The target is the protein component of ribonuclease P from Chloroflexota: MPAQTLGREQRLRRQSDFQALRERGISRAHPLLVLRAAPNGLPYARFGFIVGRRVALRAVVRNRTRRRMREIARRTPVRTGWDLLFIARRAAVQAPFPELREAMTQLERRAGLLDQPVEPPASPAEQDGTEE

The starting design is a 66-residue minibinder: SEEEIKKFIREEMKELLFELIPELVNLKEAAEEVNEEIYEIAKKLIDIAMEMLGILMQMEEKEEEQ

Predicted complex (target, then binder):
Amino acid sequence: MPAQTLGREQRLRRQSDFQALRERGISRAHPLLVLRAAPNGLPYARFGFIVGRRVALRAVVRNRTRRRMREIARRTPVRTGWDLLFIARRAAVQAPFPELREAMTQLERRAGLLDQPVEPPASPAEQDGTEE
Amino acid sequence: SEEEIKKFIREEMKELLFELIPELVNLKEAAEEVNEEIYEIAKKLIDIAMEMLGILMQMEEKEEEQ
Repeated sequence: MPAQTLGREQRLRRQSDFQALRERGISRAHPLLVLRAAPNGLPYARFGFIVGRRVALRAVVRNRTRRRMREIARRTPVRTGWDLLFIARRAAVQAPFPELREAMTQLERRAGLLDQPVEPPASPAEQDGTEE
Repeated sequence: SEEEIKKFIREEMKELLFELIPELVNLKEAAEEVNEEIYEIAKKLIDIAMEMLGILMQMEEKEEEQ
């Protein structure tokens, strides 16, 4: 499993990062959130997470919601070369973690962005072929 | 101040777009089952809304770099 939060280069932060999303992204909807995605020409995926004030008035709640989405993204392998922007809807704030994970996964699947399993949660024992 | 008012308005425009974009995506998906012309127009509306959001974010980024 990825052991870390998404790196700085894997986050959408600058206006230039949004250029492809602005012009020609694909979009998919789910009751909890929507996905906007576009090719980025990089050897990795990048993620952005928007939680507006109309979704959650308090900043602490918005920050928590973004953190939950980031954690899910970190654990879900997606194709490299794509920028993914998630925009939360009201239902995302109170959704149980499994439901939020399923929503993001379904959006990624419908957009054709789920990566092949790199390998089953890498079993180093696979190299030995023996029990520990 | 006038600058504080402009900043407030920019933030309100962003918040409106955060609400609008999801509804446009819903509209597009509904139209896919119903009418190809409406579907194609909805896609353009999403692109336009995303462009406006990008412009507002660019303005915000410029301010943060000062």

The site centers on target strands bearing the hydrophobic Val34, Ile50 and Ile87, bordered by arginines. The binder's first helix runs from target Arg53 across these strands to Arg110, while its second reaches from target Arg36 to Arg14. All structures and binding effects here are computed predictions, not measurements. Each trial modifies the incumbent, the best design so far, and contacts name the binder's residue first and its target partners second.

Trial 1 is E12D/E29D/E51A/E61H. Binder Glu12, Glu29 and Glu61 form salt bridges with Arg53, Arg110 and Arg14, respectively. What these replacements do to predicted binding is weaken it. Asp29 keeps its bridge, but Asp12 and His61 do not, suggesting that both reach and charge matter.

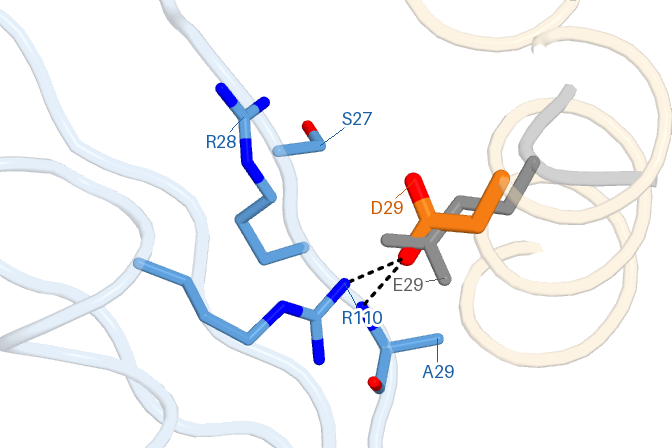
E29D beside target Ala29 and Arg110, with the old side chain gray, the new one orange and target residues blue. Only one of the repeated predictions is pictured each time, with dashes for its possible hydrogen bonds; a bond that most other predictions lack is treated as absent in the text.

Trial 2 is E15R/D47E/E51R/L53I. Binder Glu15 engages both the side chain and backbone of Arg53, and Asp47 pairs with Arg36. Predicted affinity: a steep decline from the incumbent. Arg15 brings positive charge against Arg53, probably repelling it, and Glu47 loses its bridge despite remaining acidic.

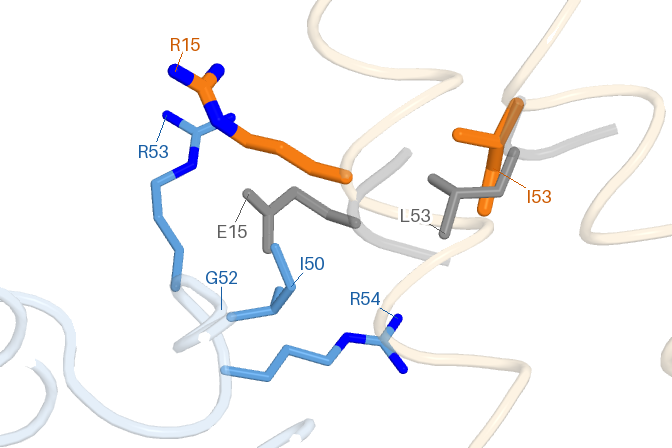
E15R/L53I with target Ile50, Gly52, Arg53 and Arg54.

Trial 3 makes E19D/E51N/L53R/E61R. Binder Glu19 rests against Arg54, and Glu61 pairs with Arg14. Basically, the set pushes modelled binding sharply downward. No reliable placement emerges, perhaps because the added arginines face an already positive surface.

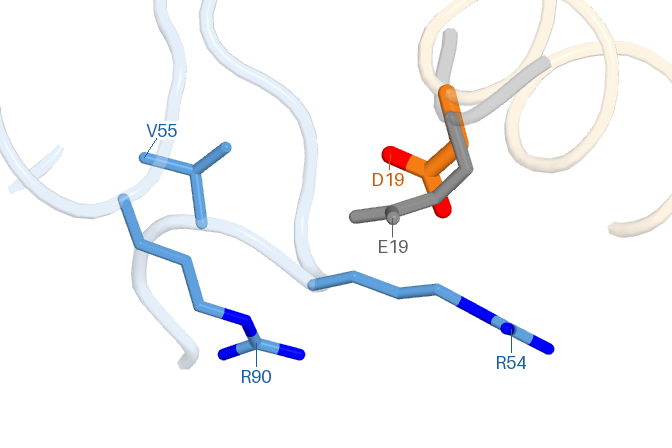
E19D overlaid on the incumbent's pose, near target Arg54, Val55 and Arg90.

Trial 4, E15L/E19R/P22Y/E29P, alters the first helix, where the glutamates meet Arg53, Arg54 and Arg110, and Pro22 covers Val34 and Ile87. Its computed effect is to weaken binding greatly. The complex is too uncertain to read, though lost acids and a helix-straining proline at position 29 are plausible causes.

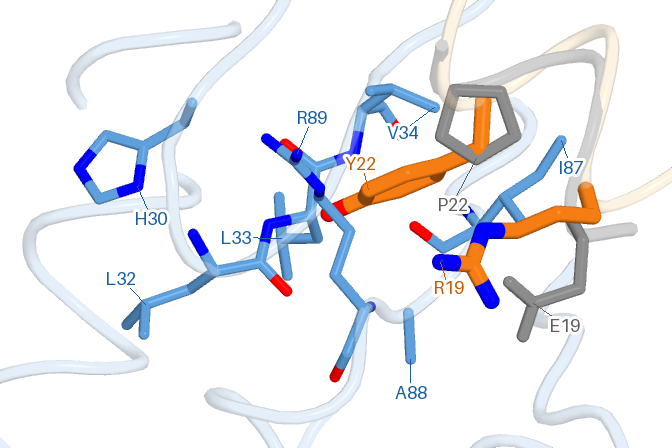
P22Y/E19R overlaid on the incumbent's pose, with target Val34, Ile87 and Arg89.

Trial 5 is F18V/E19D/D47G/E65D. Binder Phe18 touches Ile50, Glu19 touches Arg54, and Asp47 and Glu65 bridge to Arg36 and Arg14. Expected affinity: a decline from the incumbent. Asp19 gains a bridge to Arg54, but Gly47 and Asp65 lose theirs, and the smaller Val18 probably covers Ile50 less well.

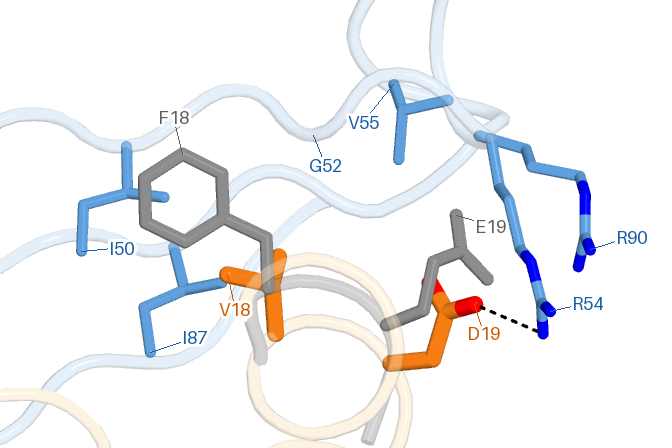
F18V/E19D with target Ile50, Arg54 and Ile87.

Trial 6 makes P22V/E29H/I46Q/D47T. Binder Pro22 sits on the hydrophobic strands, while Glu29 and Asp47 pair with Arg110 and Arg36. In short, predicted binding moves far downward. The binder cannot be placed with confidence, so blaming the two missing acids is only an inference.

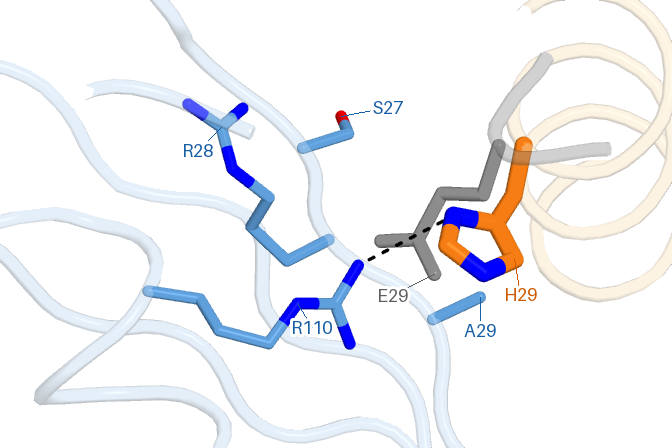
E29H near target Arg28, Ala29 and Arg110.

Trial 7 is E15S/E29I/L53E/E61S. The binder's glutamates hold Arg53, Arg110 and Arg14, and its Leu53 grazes Ile50. What this does to modelled binding is weaken it severely. No dependable structure results; an acid added elsewhere apparently cannot substitute for well-placed ones.

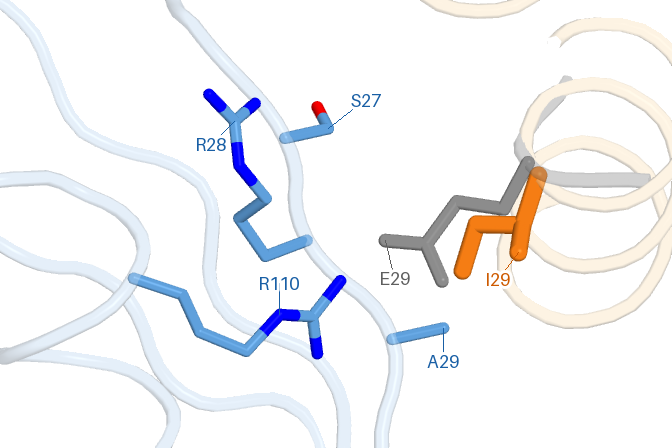
E29I overlaid on the incumbent's pose, near target Arg28, Ala29 and Arg110.

Trial 8 makes K14F/V25T/N26D/M50F. Binder Lys14 has no stable partner, Val25 lies against Ser27, Arg28, Ala29 and Val34, Asn26 skims Arg89, and Met50 meets Leu21, Arg22 and Arg36. Predicted affinity: an improvement over the incumbent, so all four replacements carry forward. Thr25 keeps valine's neighbors, Asp26 bridges to Arg89, and Phe50 leans on Arg36 and Leu85, while Phe14 stays unengaged. The new charge pair and aromatic packing may both help, but neither is tested alone.

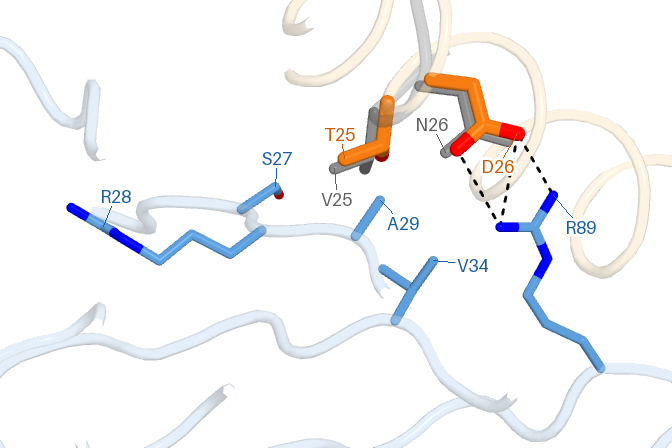
V25T/N26D with target Ser27, Ala29, Val34 and Arg89.

Trial 9 is E11Y/E19K/D26Y/E33Q. In the new incumbent, Glu11, Glu19 and Asp26 bridge to Arg53, Arg54 and Arg89. Basically, this pushes expected binding steeply downward. The tyrosines retain contact without charge pairing, and Lys19 sets a like charge beside Arg54. Merely touching these arginines seems insufficient.

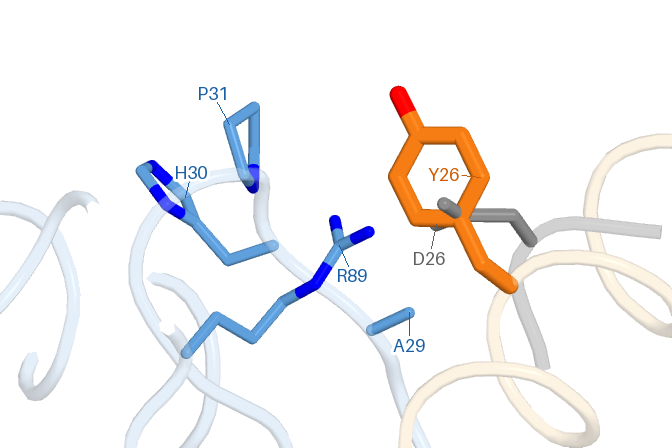
D26Y near target Ala29 and Arg89.

Trial 10 makes E12W/E15Y/D47E/G54H. Binder Glu12 and Glu15 share Arg53, Asp47 holds Arg36, and Gly54 brushes Gln15 and Arg22. The predicted effect is to weaken binding greatly. The arrangement is unresolved, but lost charge and added bulk could both contribute.

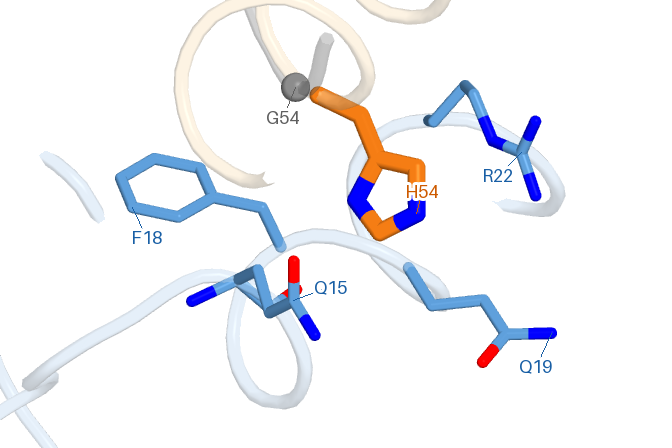
G54H among target Gln15, Phe18, Gln19 and Arg22.

Trial 11 is E11P/E15N/Y39F/D47Q. Binder Glu11 and Glu15 pair with Arg53, and Asp47 with Arg36. Computed affinity: a large decline from the incumbent. Pro11 disengages, Asn15 only rests against Arg53, and Gln47 hydrogen-bonds to Arg36 and the Arg22 backbone. Neutral amides appear to be poor stand-ins for these acids.

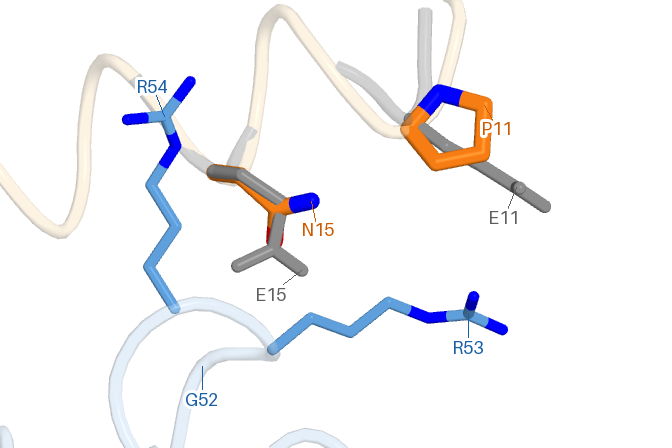
E15N/E11P with target Gly52, Arg53 and Arg54.

Trial 12 makes L16I/F18Y/P22S/A49S. Binder Phe18 meets Ile50, and Pro22 meets Val34 and Arg89; the other two lack stable partners. Basically, predicted binding goes almost nowhere, and the incumbent stays. Tyr18 extends to Gly52, while the small Ser22 hardly reaches the strands, so a gain and a loss may cancel.

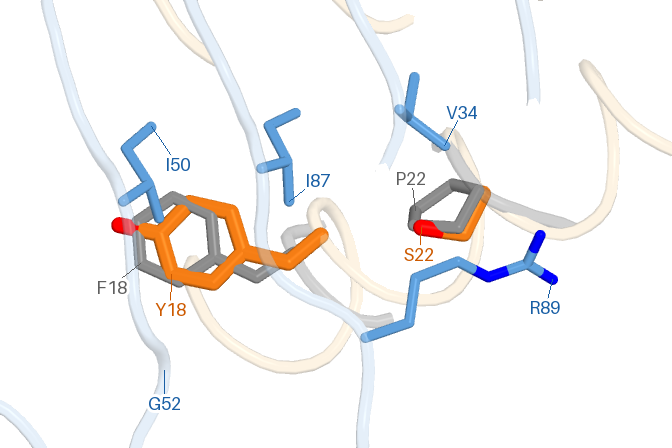
F18Y/P22S with target Val34, Ile50, Gly52 and Arg89.

Trial 13 is F18Y/P22L/Q58K/E60R. Binder Phe18 and Pro22 start as before, Gln58 touches Gln15, and Glu60 has no lasting contact. What the set does to predicted binding is strengthen it, making this the incumbent. Tyr18 again reaches Gly52, Leu22 spans Val34, Ile87 and Arg89, and Lys58 stays against Gln15. Since Tyr18 also appears in trial 12, leucine's fuller hydrophobic coverage is an attractive explanation, although Lys58 and Arg60 may contribute.

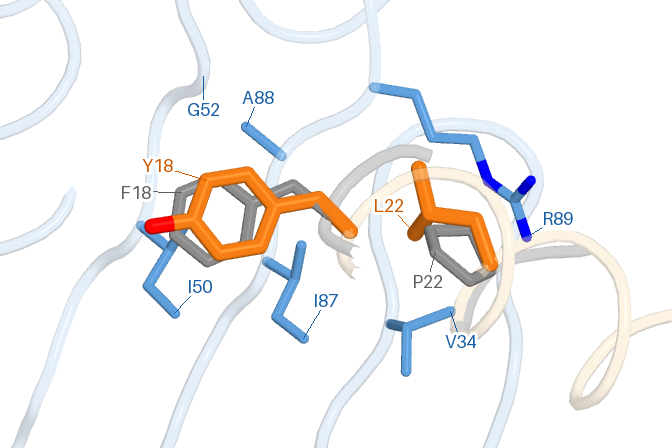
P22L/F18Y with target Val34, Ile50, Gly52 and Ile87.

Trial 14 makes E11I/E15Y/Y18M/L22Q. Binder Glu15 now bonds to the backbones of Arg53 and Arg54 besides forming its salt bridge, while Tyr18 and Leu22 cover the strands. Modelled affinity: far below the incumbent. Met18 touches Ile50 and Ile87, and Gln22 finds backbone hydrogen bonds at Ile87 and Ala88. Tyr15, however, loses glutamate's polar links, which probably outweighs those gains.

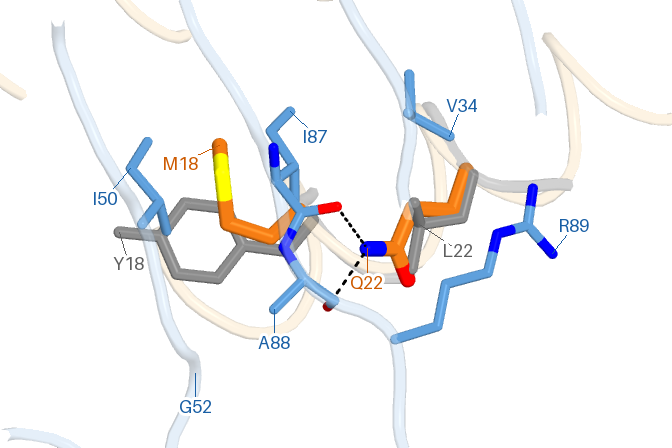
L22Q/Y18M with target Val34, Ile50, Ile87 and Ala88.

Trial 15 is L16M/D26E/E29G/E61G. Binder Leu16 touches Arg54 and Asp26 pairs with Arg89. Glu29 and Glu61 supplement their bridges with backbone bonds to Ala29 and Gln15. In short, the set pushes computed binding far downward. Glu26 preserves its bridge, but both glycines lose contact and may also loosen their helices.

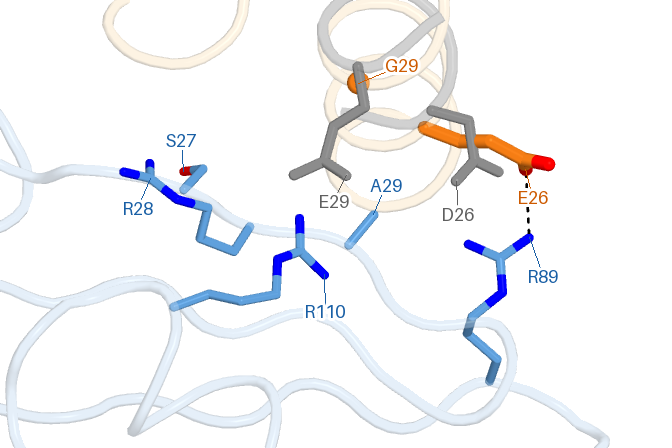
E29G/D26E with target Ala29, Arg89 and Arg110.

Trial 16 makes E11K/E15K/L16T/E65D. Binder Glu11, Glu15 and Leu16 face the loop carrying Arg53 and Arg54, and Glu65 pairs with Arg14. The expected effect is to weaken binding. Thr16 and Asp65 disengage, and both lysines sit near the loop's arginines, where repulsion is likely. The contacts do not explain why this loss is milder than others involving Glu15.

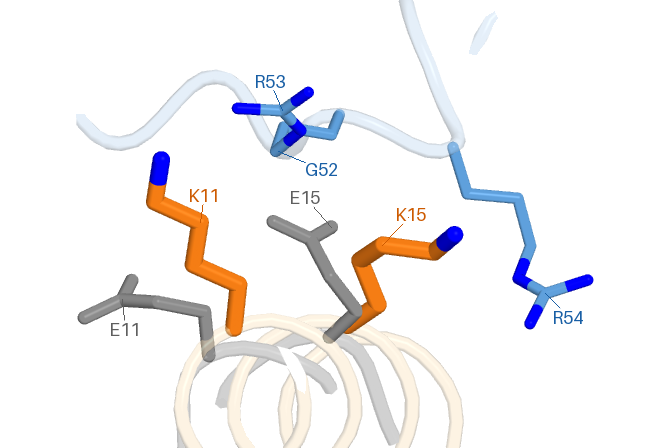
E15K/E11K with target Gly52, Arg53 and Arg54.

The best design comes from trial 13 and combines K14F/V25T/N26D/M50F with F18Y/P22L/Q58K/E60R. Its interface is confidently modelled, and it is predicted to bind far better than the start: SEEEIKKFIREEMFELLYELILELTDLKEAAEEVNEEIYEIAKKLIDIAFEMLGILMKMREKEEEQ

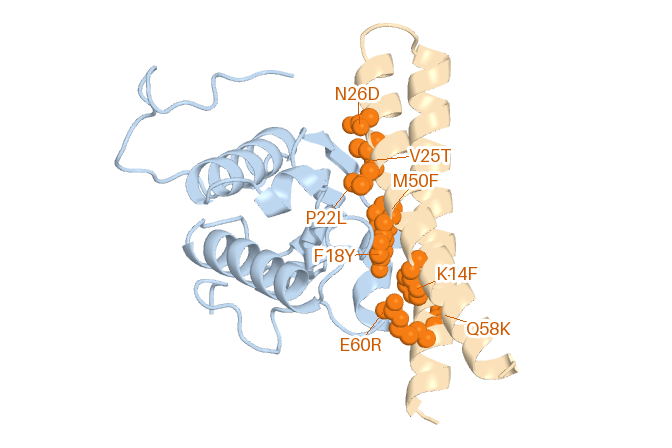
The final complex, with the target pale blue, the binder pale orange and side chains that differ from the start as orange spheres.

Against this target, the predictions favor acids positioned to meet its arginines: binder Glu12, Glu15 and Glu19 at Arg53 and Arg54, Asp26 at Arg89, Glu29 at Arg110, Asp47 at Arg36, and Glu61 and Glu65 at Arg14. Glutamate looks especially suitable at binder positions 15, 29 and 61, where it also bonds to the target's backbone. Over the strands, the favored binder has aromatics at 18 and 50, leucine at 22 and a compact side chain such as threonine at 25.

Because replacements always come in groups, these individual preferences remain inferences. The predictions argue against neutralizing or reversing the paired acids, putting glycine or proline in their place, or assuming that aspartate and glutamate are interchangeable, since a charge needs a side chain of suitable length to meet its partner.